Target, a GCN5-related N-acetyltransferase from Chlorobiaceae: MQVELLPVCADDLEEMAAIFNDYVEHSLATWTETPVSVDRFEELMCFAPDYPAFVARDVDGVMAGFGLLRPYSSIPAFDRATEMTCFLKQDFTGQGIGRKLLAALESDAAKLGVTTIISMLSSLNKQSLHFHSRCGFIERGRLVGIGRRNGLDFDVVLFQKSIGEE

Starting nanobody binder, numbered sequentially: EVQLVESGGGLVQPGGSLRLSCAASGFTLSKYVVAWYRQAPGKGRELVAGITILGRTKYADSVKGRFTISRDNAKNTLYLQMNSLRPEDTAVYYCAAARYWPIDDDDYAHWGQGTLVTVSS

Here is the predicted structure of the unmutated complex.
């Protein structure tokens, strides 16, 4: 599958939110149990200036997914760390698009002096746990049983990838 | 040094209009989430209107359709046009800027000193 990566703009938000909300309604991959408005989605993503955010679109202009980085914290001591969010439309999973998004995010992050990408995942999201491990993320911690969704307890798994080395 | 300076507050009759301005110096407003907050006597500070990094505007339900937030990036200035003012709009209005929402949870957010708006007959 060939996709083009484009910087996120405001006009993309409705389609991005639709992808996110599909996961909310049909999976255990999100913290939230109820679909969110476009305004709430924008707040949850925490877009920040100069930080990379991309949509992936196929040749017909259909959005396949998106990925973004945001500052890990507003505290200056953490300026070299970022947090990643990435979602693919379910029909587009398993086709290398997530890896393409990650590569673009890493490239732009390096230009910002970022050395660390962090992902926080539900232990119930086994597909994403596998994706992160395959892409060079290392589990650095696990907060056992701190979440509950649809009556199921879950852990928060903390993944880290170092960038800009070798 | 970073500064946000509000102006345009004052006394106005119900149904009247005011335009608040917030001049920023020492940083570039377009690289920030920007907002107007207000605080009435005896109440907490509340969001009035904001502009996100992607340029989308947000309004408190109580001011929708009456207030308009805007930003002039060339002048590094944030505005709040307030129409059809009501006595319950009486408050100190604050200009604020931060890296992300919510601005009031960010210890590194920038705040102006505030400008008083009084709506009284």
């Amino acid at each position: 599958m060939q996709v083009e990566l484009l910087p996120v703009c405001a006009d993309d938000l409705e389609e991005m939110a639709a992808i996110f909300n599909d996961y909310v309604e049909h999976s255990l991959a999100t913290w939230t149990e109820t679909p969110v408005s476009v305004d709430r989605f924008e707040e949850l993503m925490c877009f920040a200036p100069d930080y990379p955010a991309f949509v992936a679109r196929d040749v017909d202009g259909v959005m396949a997914g998106f990925g973004l980085l945001r500052p890990y914290s507003s505290i200056p001591a953490f300026d070299r760390a970022t947090e990643m969010t990435c979602f693919l439309k379910q029909d587009f999973t398993g086709q290398g698009i997530g890896r393409k998004l990650l590569a673009a995010l890493e490239s732009d992050a390096a230009k910002l002096g970022v050395t660390t990408i962090i992902s926080m995942l539900s232990s119930l999201n086994k597909q994403s746990l596998h994706f992160h491990s395959r892409c060079g993320f290392i589990e650095r911690g696990r907060l056992v049983g701190i979440g509950r969704r649809n009556g199921l307890d879950f852990d928060v798994v903390l993944f880290q990838k170092s960038i800009g080395e070798e | 040094e970073v500064q946000l300076v509000e102006s345009g507050g004052g006394l106005v009759q119900p149904g009247g209009s005011l335009r608040l301005s917030c001049a920023a110096s020492g940083f570039t407003l377009s690289k920030y989430v920007v907002a107007w907050y207000r605080q009435a006597p005896g109440k907490g500070r509340e969001l009035v209107a904001g502009i996100t990094i992607l340029g989308r505007t947000k309004y408190a339900d109580s001011v929708k359709g009456r207030f308009t937030i805007s930003r002039d990036n060339a002048k590094n200035t944030l505005y709040l046009q307030m129409n059809s003012l009501r006595p319950e709009d009486t408050a100190v209005y604050y200009c604020a800027a931060a890296r992300y929402w919510p601005i009031d949870d960010d210890d590194y957010a920038h705040w102006g000193q505030g400008t008083l708006v009084t709506v009284s007959s």

All structures and changes in binding described here are predictions, not measurements.

## Variant 1

I53T+L54F+K58H alters the binder's CDR2. Ile53 contacts target Phe47, Ala48 and Pro49, Leu54 meets target Leu13 and Phe47, and Lys58 forms salt bridges with target Glu42 and Glu43. The variant is predicted to boost binding and becomes the incumbent.

Thr53 adds a hydrogen bond to the target's Phe47 backbone, Phe54 also reaches target Val8, Cys9 and Ala10, and His58 hydrogen-bonds to target Glu42. The new backbone bond and broader nonpolar coverage plausibly help, although no mutation is isolated.

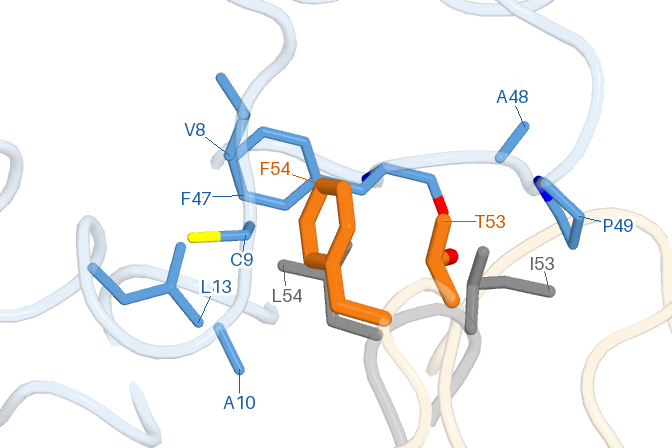
L54F+I53T near target Leu13, Phe47 and Pro49, with old side chains gray, new ones orange and target residues blue. Each close-up shows one of several predicted models, with close polar atoms joined by dashes; the text follows the consensus of the predictions, so the two can differ.

## Variant 2

In K31H+T52S+D105G, the original Lys31 touches target Asp50, Thr52 hydrogen-bonds to target Glu42, and Asp105 has no lasting contact. Predicted binding diminishes sharply. The variant cannot be placed reliably on the target, leaving the cause unresolved.

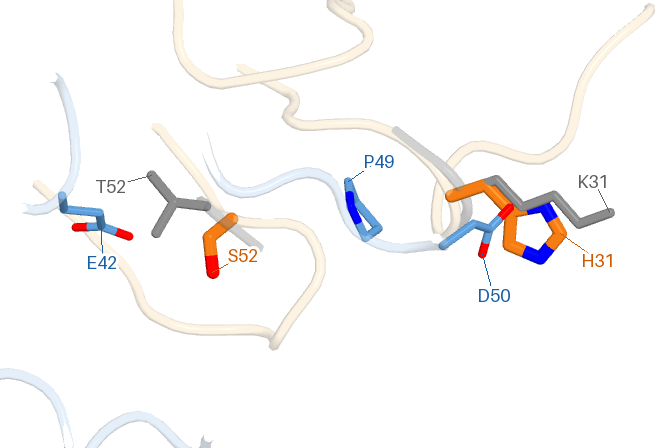
K31H+T52S overlaid on the incumbent's pose, near target Glu42, Pro49 and Asp50.

## Variant 3

T53P+W101I+Y108L replaces Thr53, bonded to the target's Phe47 backbone; Trp101, grazing target Glu43, Cys46 and Phe47; and Tyr108, lying against target Ser74, Ile75 and Pro76. The combination is predicted to diminish binding greatly, and no credible complex emerges. Proline cannot donate threonine's hydrogen bond, which may contribute.

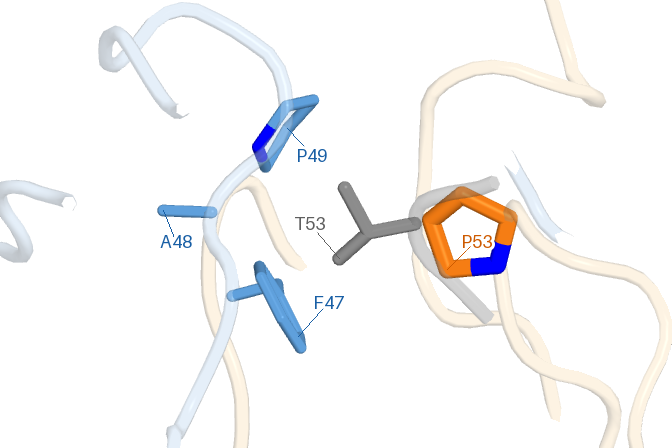
T53P beside target Phe47, Ala48 and Pro49.

## Variant 4

A98S+D105G+D107E changes three CDR3 residues that lack stable target contacts. A boost in binding is predicted, and all three mutations carry forward. The new residues also make no lasting contact, but binder Trp101 gains a backbone-to-backbone hydrogen bond with target Phe47, suggesting an indirect effect on loop shape.

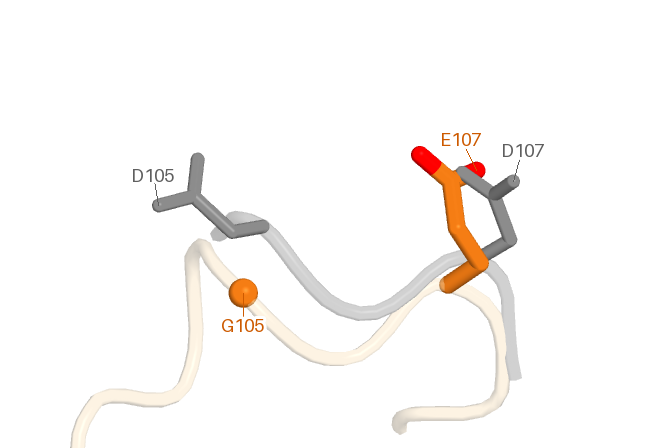
D107E+D105G, with no target residue near enough to draw.

## Variant 5

D104G removes another CDR3 side chain with no persistent target partner. Predicted binding is essentially unchanged, so the incumbent stays. Gly104 is likewise unengaged, consistent with a position that contributes little.

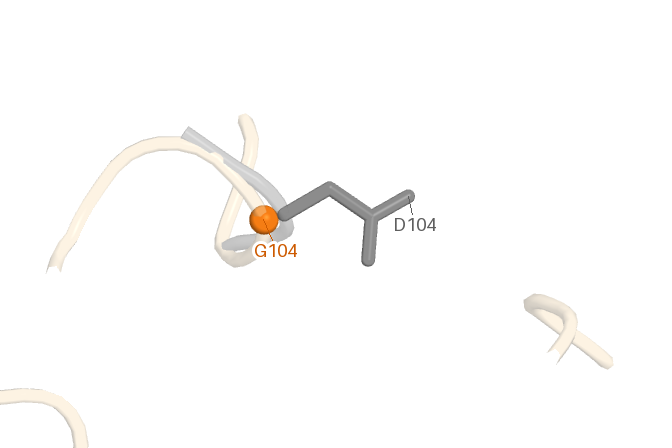
D104G, with no target residue within drawing range.

## Variant 6

Y32I+T52E+R99G replaces Tyr32, which skims target Pro49, and Thr52, bonded to target Glu42. It also removes Arg99, which hydrogen-bonds to target Tyr51, touches Pro71 and pairs with Asp79. Binding is predicted to diminish steeply, and the placement is uncertain. Repulsion between binder Glu52 and target Glu42 is a plausible cause, as is losing the arginine's salt bridge.

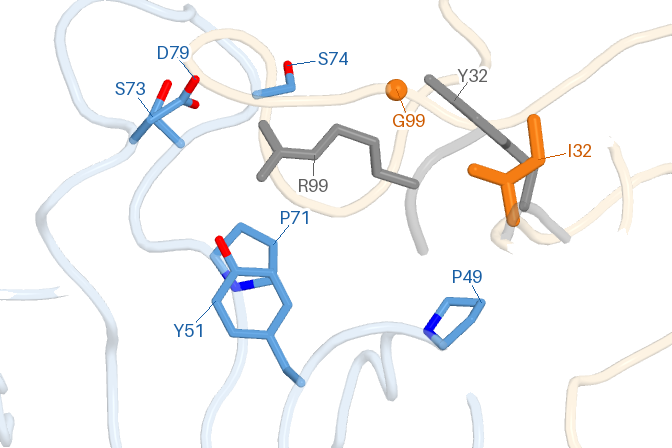
R99G+Y32I overlaid on the incumbent's pose, near target Pro49, Tyr51 and Asp79.

## Variant 7

T52S alone removes a methyl group from Thr52, the hydrogen-bond partner of target Glu42. This mutation is predicted to boost binding and joins the incumbent. Ser52 keeps the bond, while binder His58 and Trp101 lose contact with target Asp39 and Glu43, respectively, so the contacts do not explain the gain. Suspicion in variant 2 now falls on K31H, though the backgrounds differ.

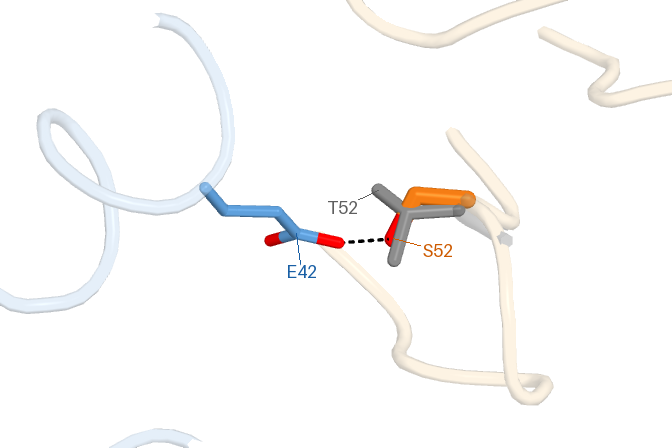
T52S beside target Glu42.

## Variant 8

Y32R+T53S+P102L alters Tyr32 at the edge of target Pro49, Thr53 on target Phe47 and Pro49, and Pro102 against target Glu43. Modelled binding diminishes greatly, with no dependable bound arrangement. Serine retains a hydroxyl, so that group at binder position 53 appears insufficient to preserve this combination's fit.

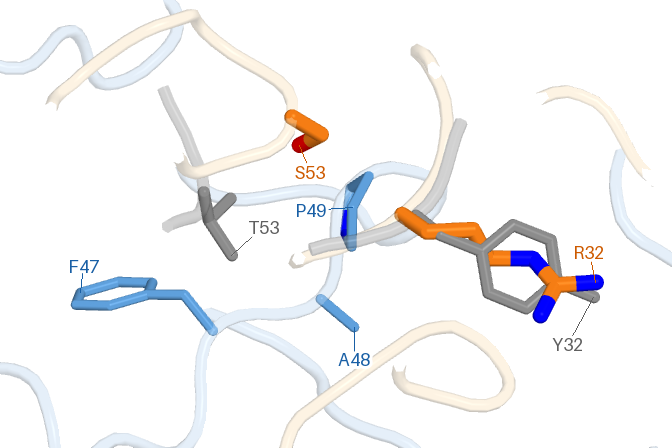
T53S+Y32R overlaid on the incumbent's pose, near target Phe47, Ala48 and Pro49.

## Variant 9

T53V+H58F+Y108E replaces Thr53 and His58, hydrogen-bonded to target Phe47 and Glu42, and Tyr108, which covers target Ser74 and Ile75. The set is predicted to diminish binding severely.

Val53 keeps nonpolar contacts without the hydrogen bond, Phe58 disengages, and Glu108 loses target Ile75. Each mutation arguably mismatches its surroundings: two remove polar partners, and the third puts a charge beside a hydrophobic residue.

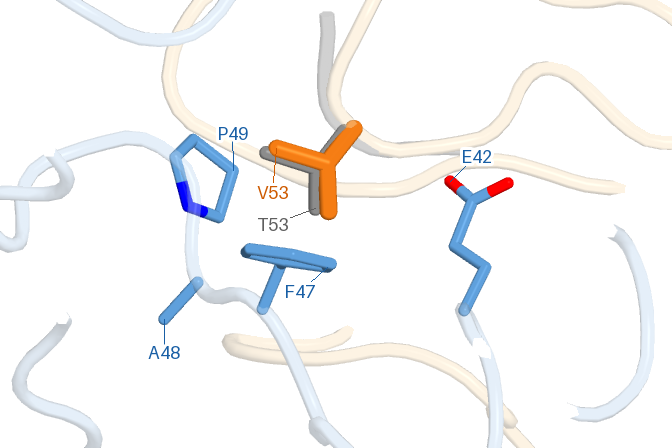
T53V near target Phe47, Ala48 and Pro49.

## Variant 10

F54D+W101L+D106N changes Phe54 on the target's Leu13 and Phe47 patch, Trp101 against target Glu42 and Phe47, and Asp106, bonded to target Ser74. The prediction is for greatly diminished binding, without a trustworthy geometry. Placing aspartate on a nonpolar patch is probably costly.

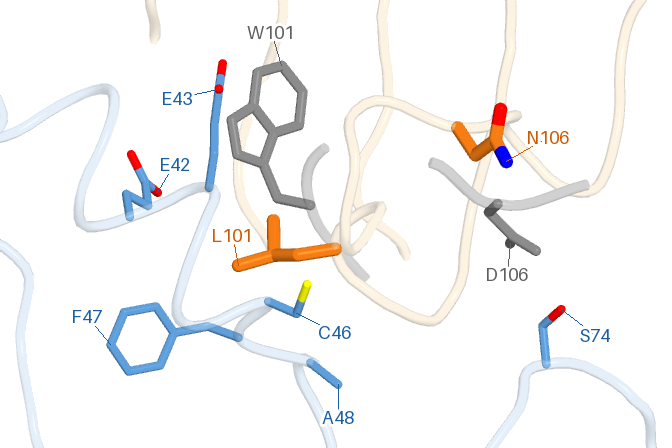
W101L+D106N overlaid on the incumbent's pose, near target Glu42, Phe47 and Ser74.

## Variant 11

T53M+R99W+E107N substitutes Thr53, bonded to target Phe47; Arg99, linked to target Tyr51 and Asp79; and Glu107, brushing target Ser74. Together they are predicted to diminish binding markedly.

Met53 makes only packing contacts, Asn107 has no stable partner, and Trp99 rests on target Pro71, Ser73 and Ser74 without arginine's polar links. Binder Trp101 also loses its backbone bond. Added bulk apparently cannot replace these polar interactions.

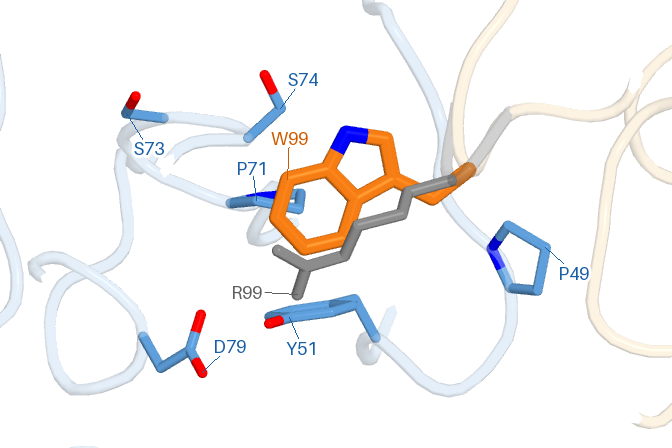
R99W near target Tyr51, Pro71 and Asp79.

## Variant 12

F54L+H58R+E107D exchanges Phe54 on the target's nonpolar patch, His58 at target Glu42, and Glu107 near target Ser74. Computed binding diminishes sharply. Arg58 forms salt bridges with target Glu42 and Glu43, but Leu54 misses target Val8, Cys9 and Ala10, and Arg99 loses its bond to target Tyr51. Extra charge pairs, which must compete with water, seem not to repay those losses.

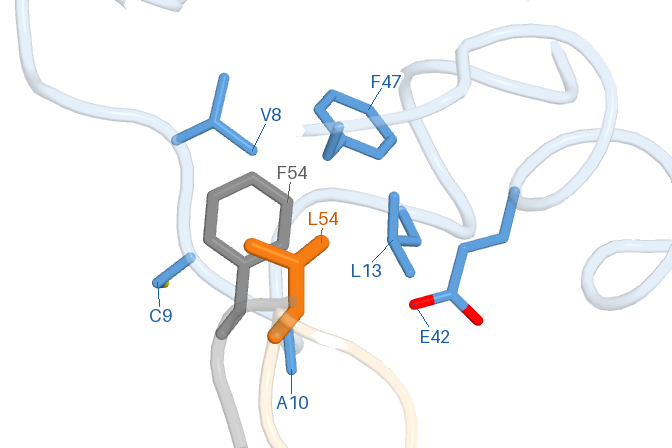
F54L near target Val8, Cys9, Ala10, Leu13 and Phe47.

## Variant 13

F54S+Y100R+P102S replaces Phe54 on the same patch, Tyr100 against target Cys46 and Ala48, and Pro102 against target Glu43. This variant is predicted to diminish binding heavily, and its orientation is unresolved. Swapping three rings for polar side chains probably sacrifices close packing.

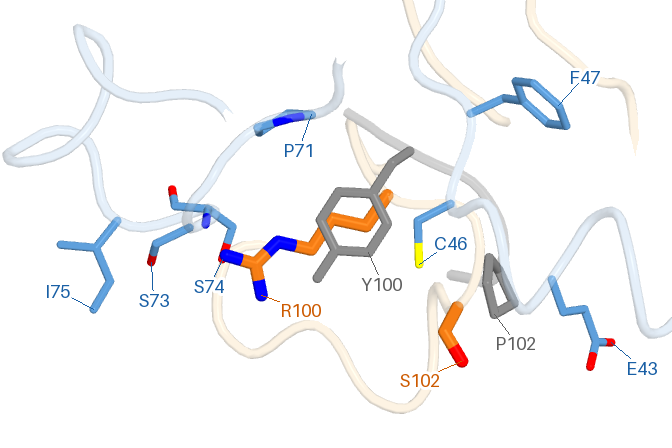
Y100R+P102S overlaid on the incumbent's pose, near target Glu43, Cys46 and Ser74.

## Variant 14

K31Y+T53L+W101Y alters Lys31, in slight contact with target Pro49 and Asp50, plus Thr53 and Trp101, both bonded to the target's Phe47 backbone. Expected binding is much diminished, and the complex is poorly defined. Leucine lacks threonine's hydroxyl, one possible cause among several.

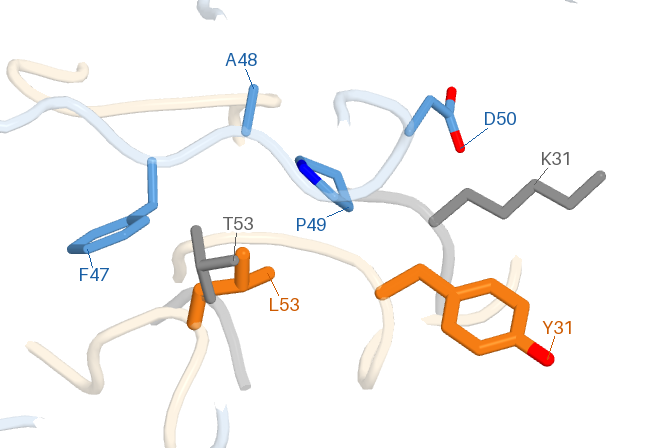
T53L+K31Y near target Phe47, Pro49 and Asp50.

## Variant 15

F54Y+R99P+Y100H changes Phe54 beside target Leu13, Arg99 paired with target Asp79, and Tyr100 against target Cys46 and Ala48. Predicted binding diminishes substantially, with no reliable placement. Proline cannot form the salt bridge and may distort CDR3, so the effect of Tyr54 itself remains unknown.

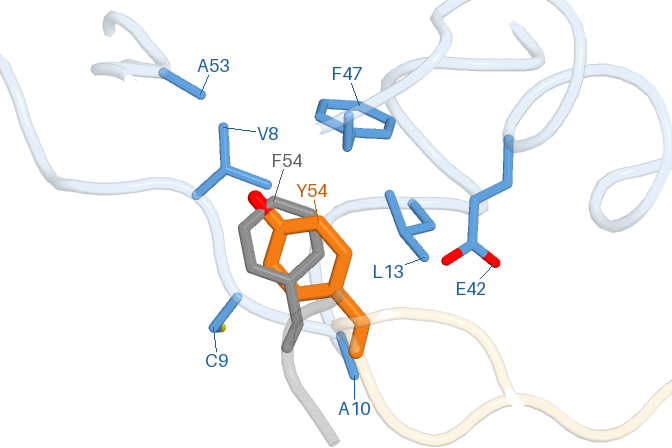
F54Y near target Val8, Leu13 and Phe47.

## Variant 16

V33Y+R99Y+Y108F replaces Val33 on target Pro49, Arg99 at target Tyr51 and Asp79, and Tyr108 on target Ser74 and Ile75. The mutations are predicted to diminish binding greatly. New contacts cannot be assigned, but crowding by binder Tyr33 and loss of the arginine's charge are reasonable suspects.

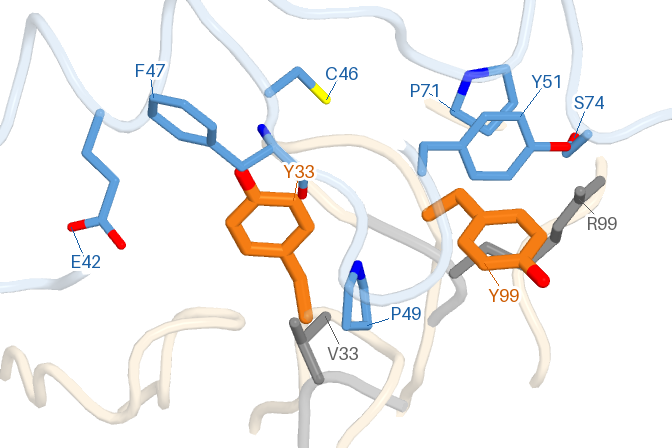
R99Y+V33Y near target Pro49, Tyr51 and Pro71.

## Variant 17

T53I+Y100R+W101F changes Thr53 and Trp101, the partners of the target's Phe47 backbone, and Tyr100, which meets target Cys46 and Ala48. Modelled binding diminishes steeply. Ile53 packs without hydrogen bonding, Arg100 disengages, and Phe101 only grazes target Cys46. Unchanged binder Arg99 also loses its polar links, suggesting wider disruption of CDR3.

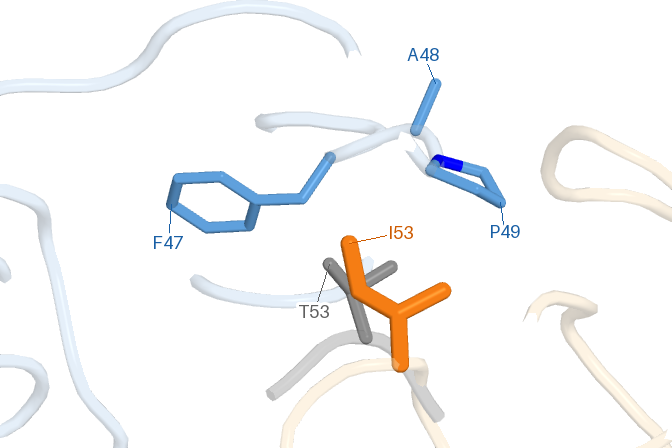
T53I beside target Phe47, Ala48 and Pro49.

## Variant 18

Y32M+R56M+Y108S replaces Tyr32 near target Pro49, Tyr108 on target Ser74 and Ile75, and Arg56, which touches target Leu13 and pairs with Asp39 and Glu42. Binding is predicted to diminish severely, and no convincing complex results. Losing a positive charge beside the target's acidic helix may contribute.

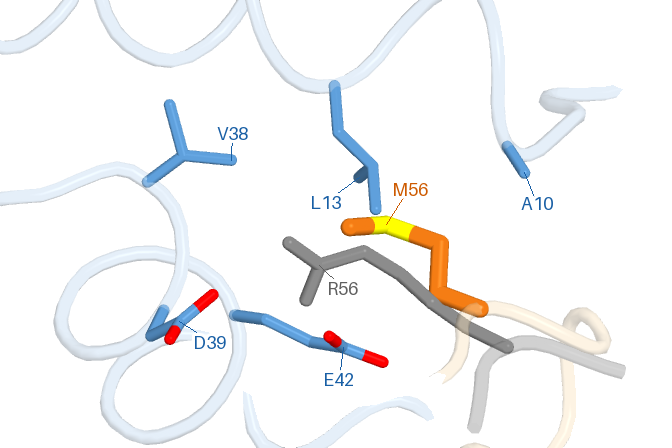
R56M near target Leu13, Asp39 and Glu42.

## Final design and target preferences

The best design carries T52S+I53T+L54F+K58H+A98S+D105G+D107E, from variants 1, 4 and 7. Together these mutations are predicted to boost binding greatly over the start, with moderate confidence in the interface.

Final sequence: EVQLVESGGGLVQPGGSLRLSCAASGFTLSKYVVAWYRQAPGKGRELVAGISTFGRTHYADSVKGRFTISRDNAKNTLYLQMNSLRPEDTAVYYCAASRYWPIDGDEYAHWGQGTLVTVSS

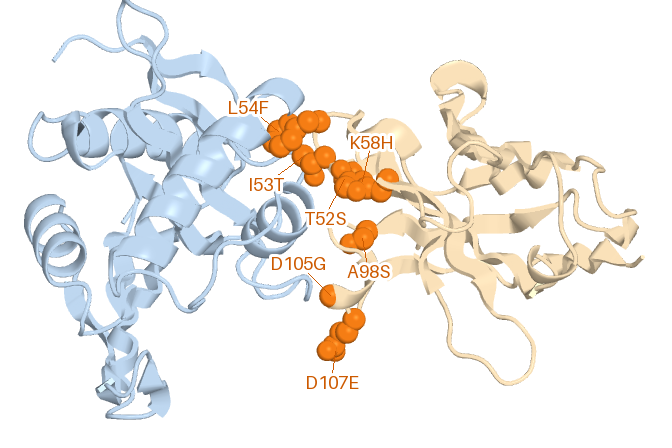
The final complex, with the target pale blue, the binder pale orange and side chains that differ from the start as orange spheres.

In CDR2, the predictions favor an aromatic Phe54 across the target's nonpolar patch and a compact Thr53 hydrogen-bonded to its Phe47 backbone. The target's acidic helix suits hydrogen-bond donors at binder Ser52 and His58, and a positive charge at Arg56. In CDR1, small Val33 fits against target Pro49.

In CDR3, they favor Arg99 paired with target Asp79, packing by the rings of binder Tyr100, Trp101, Pro102 and Tyr108, and Asp106 bonded to target Ser74. The preferred loop also lets Trp101 bond to the target's backbone.

The predictions disfavor combinations that shrink or charge binder position 54, make 53 purely nonpolar, remove either interface arginine, or replace CDR3 aromatics with charged residues. Among the retained mutations only T52S is tested alone, so the other preferences remain inferences from grouped changes.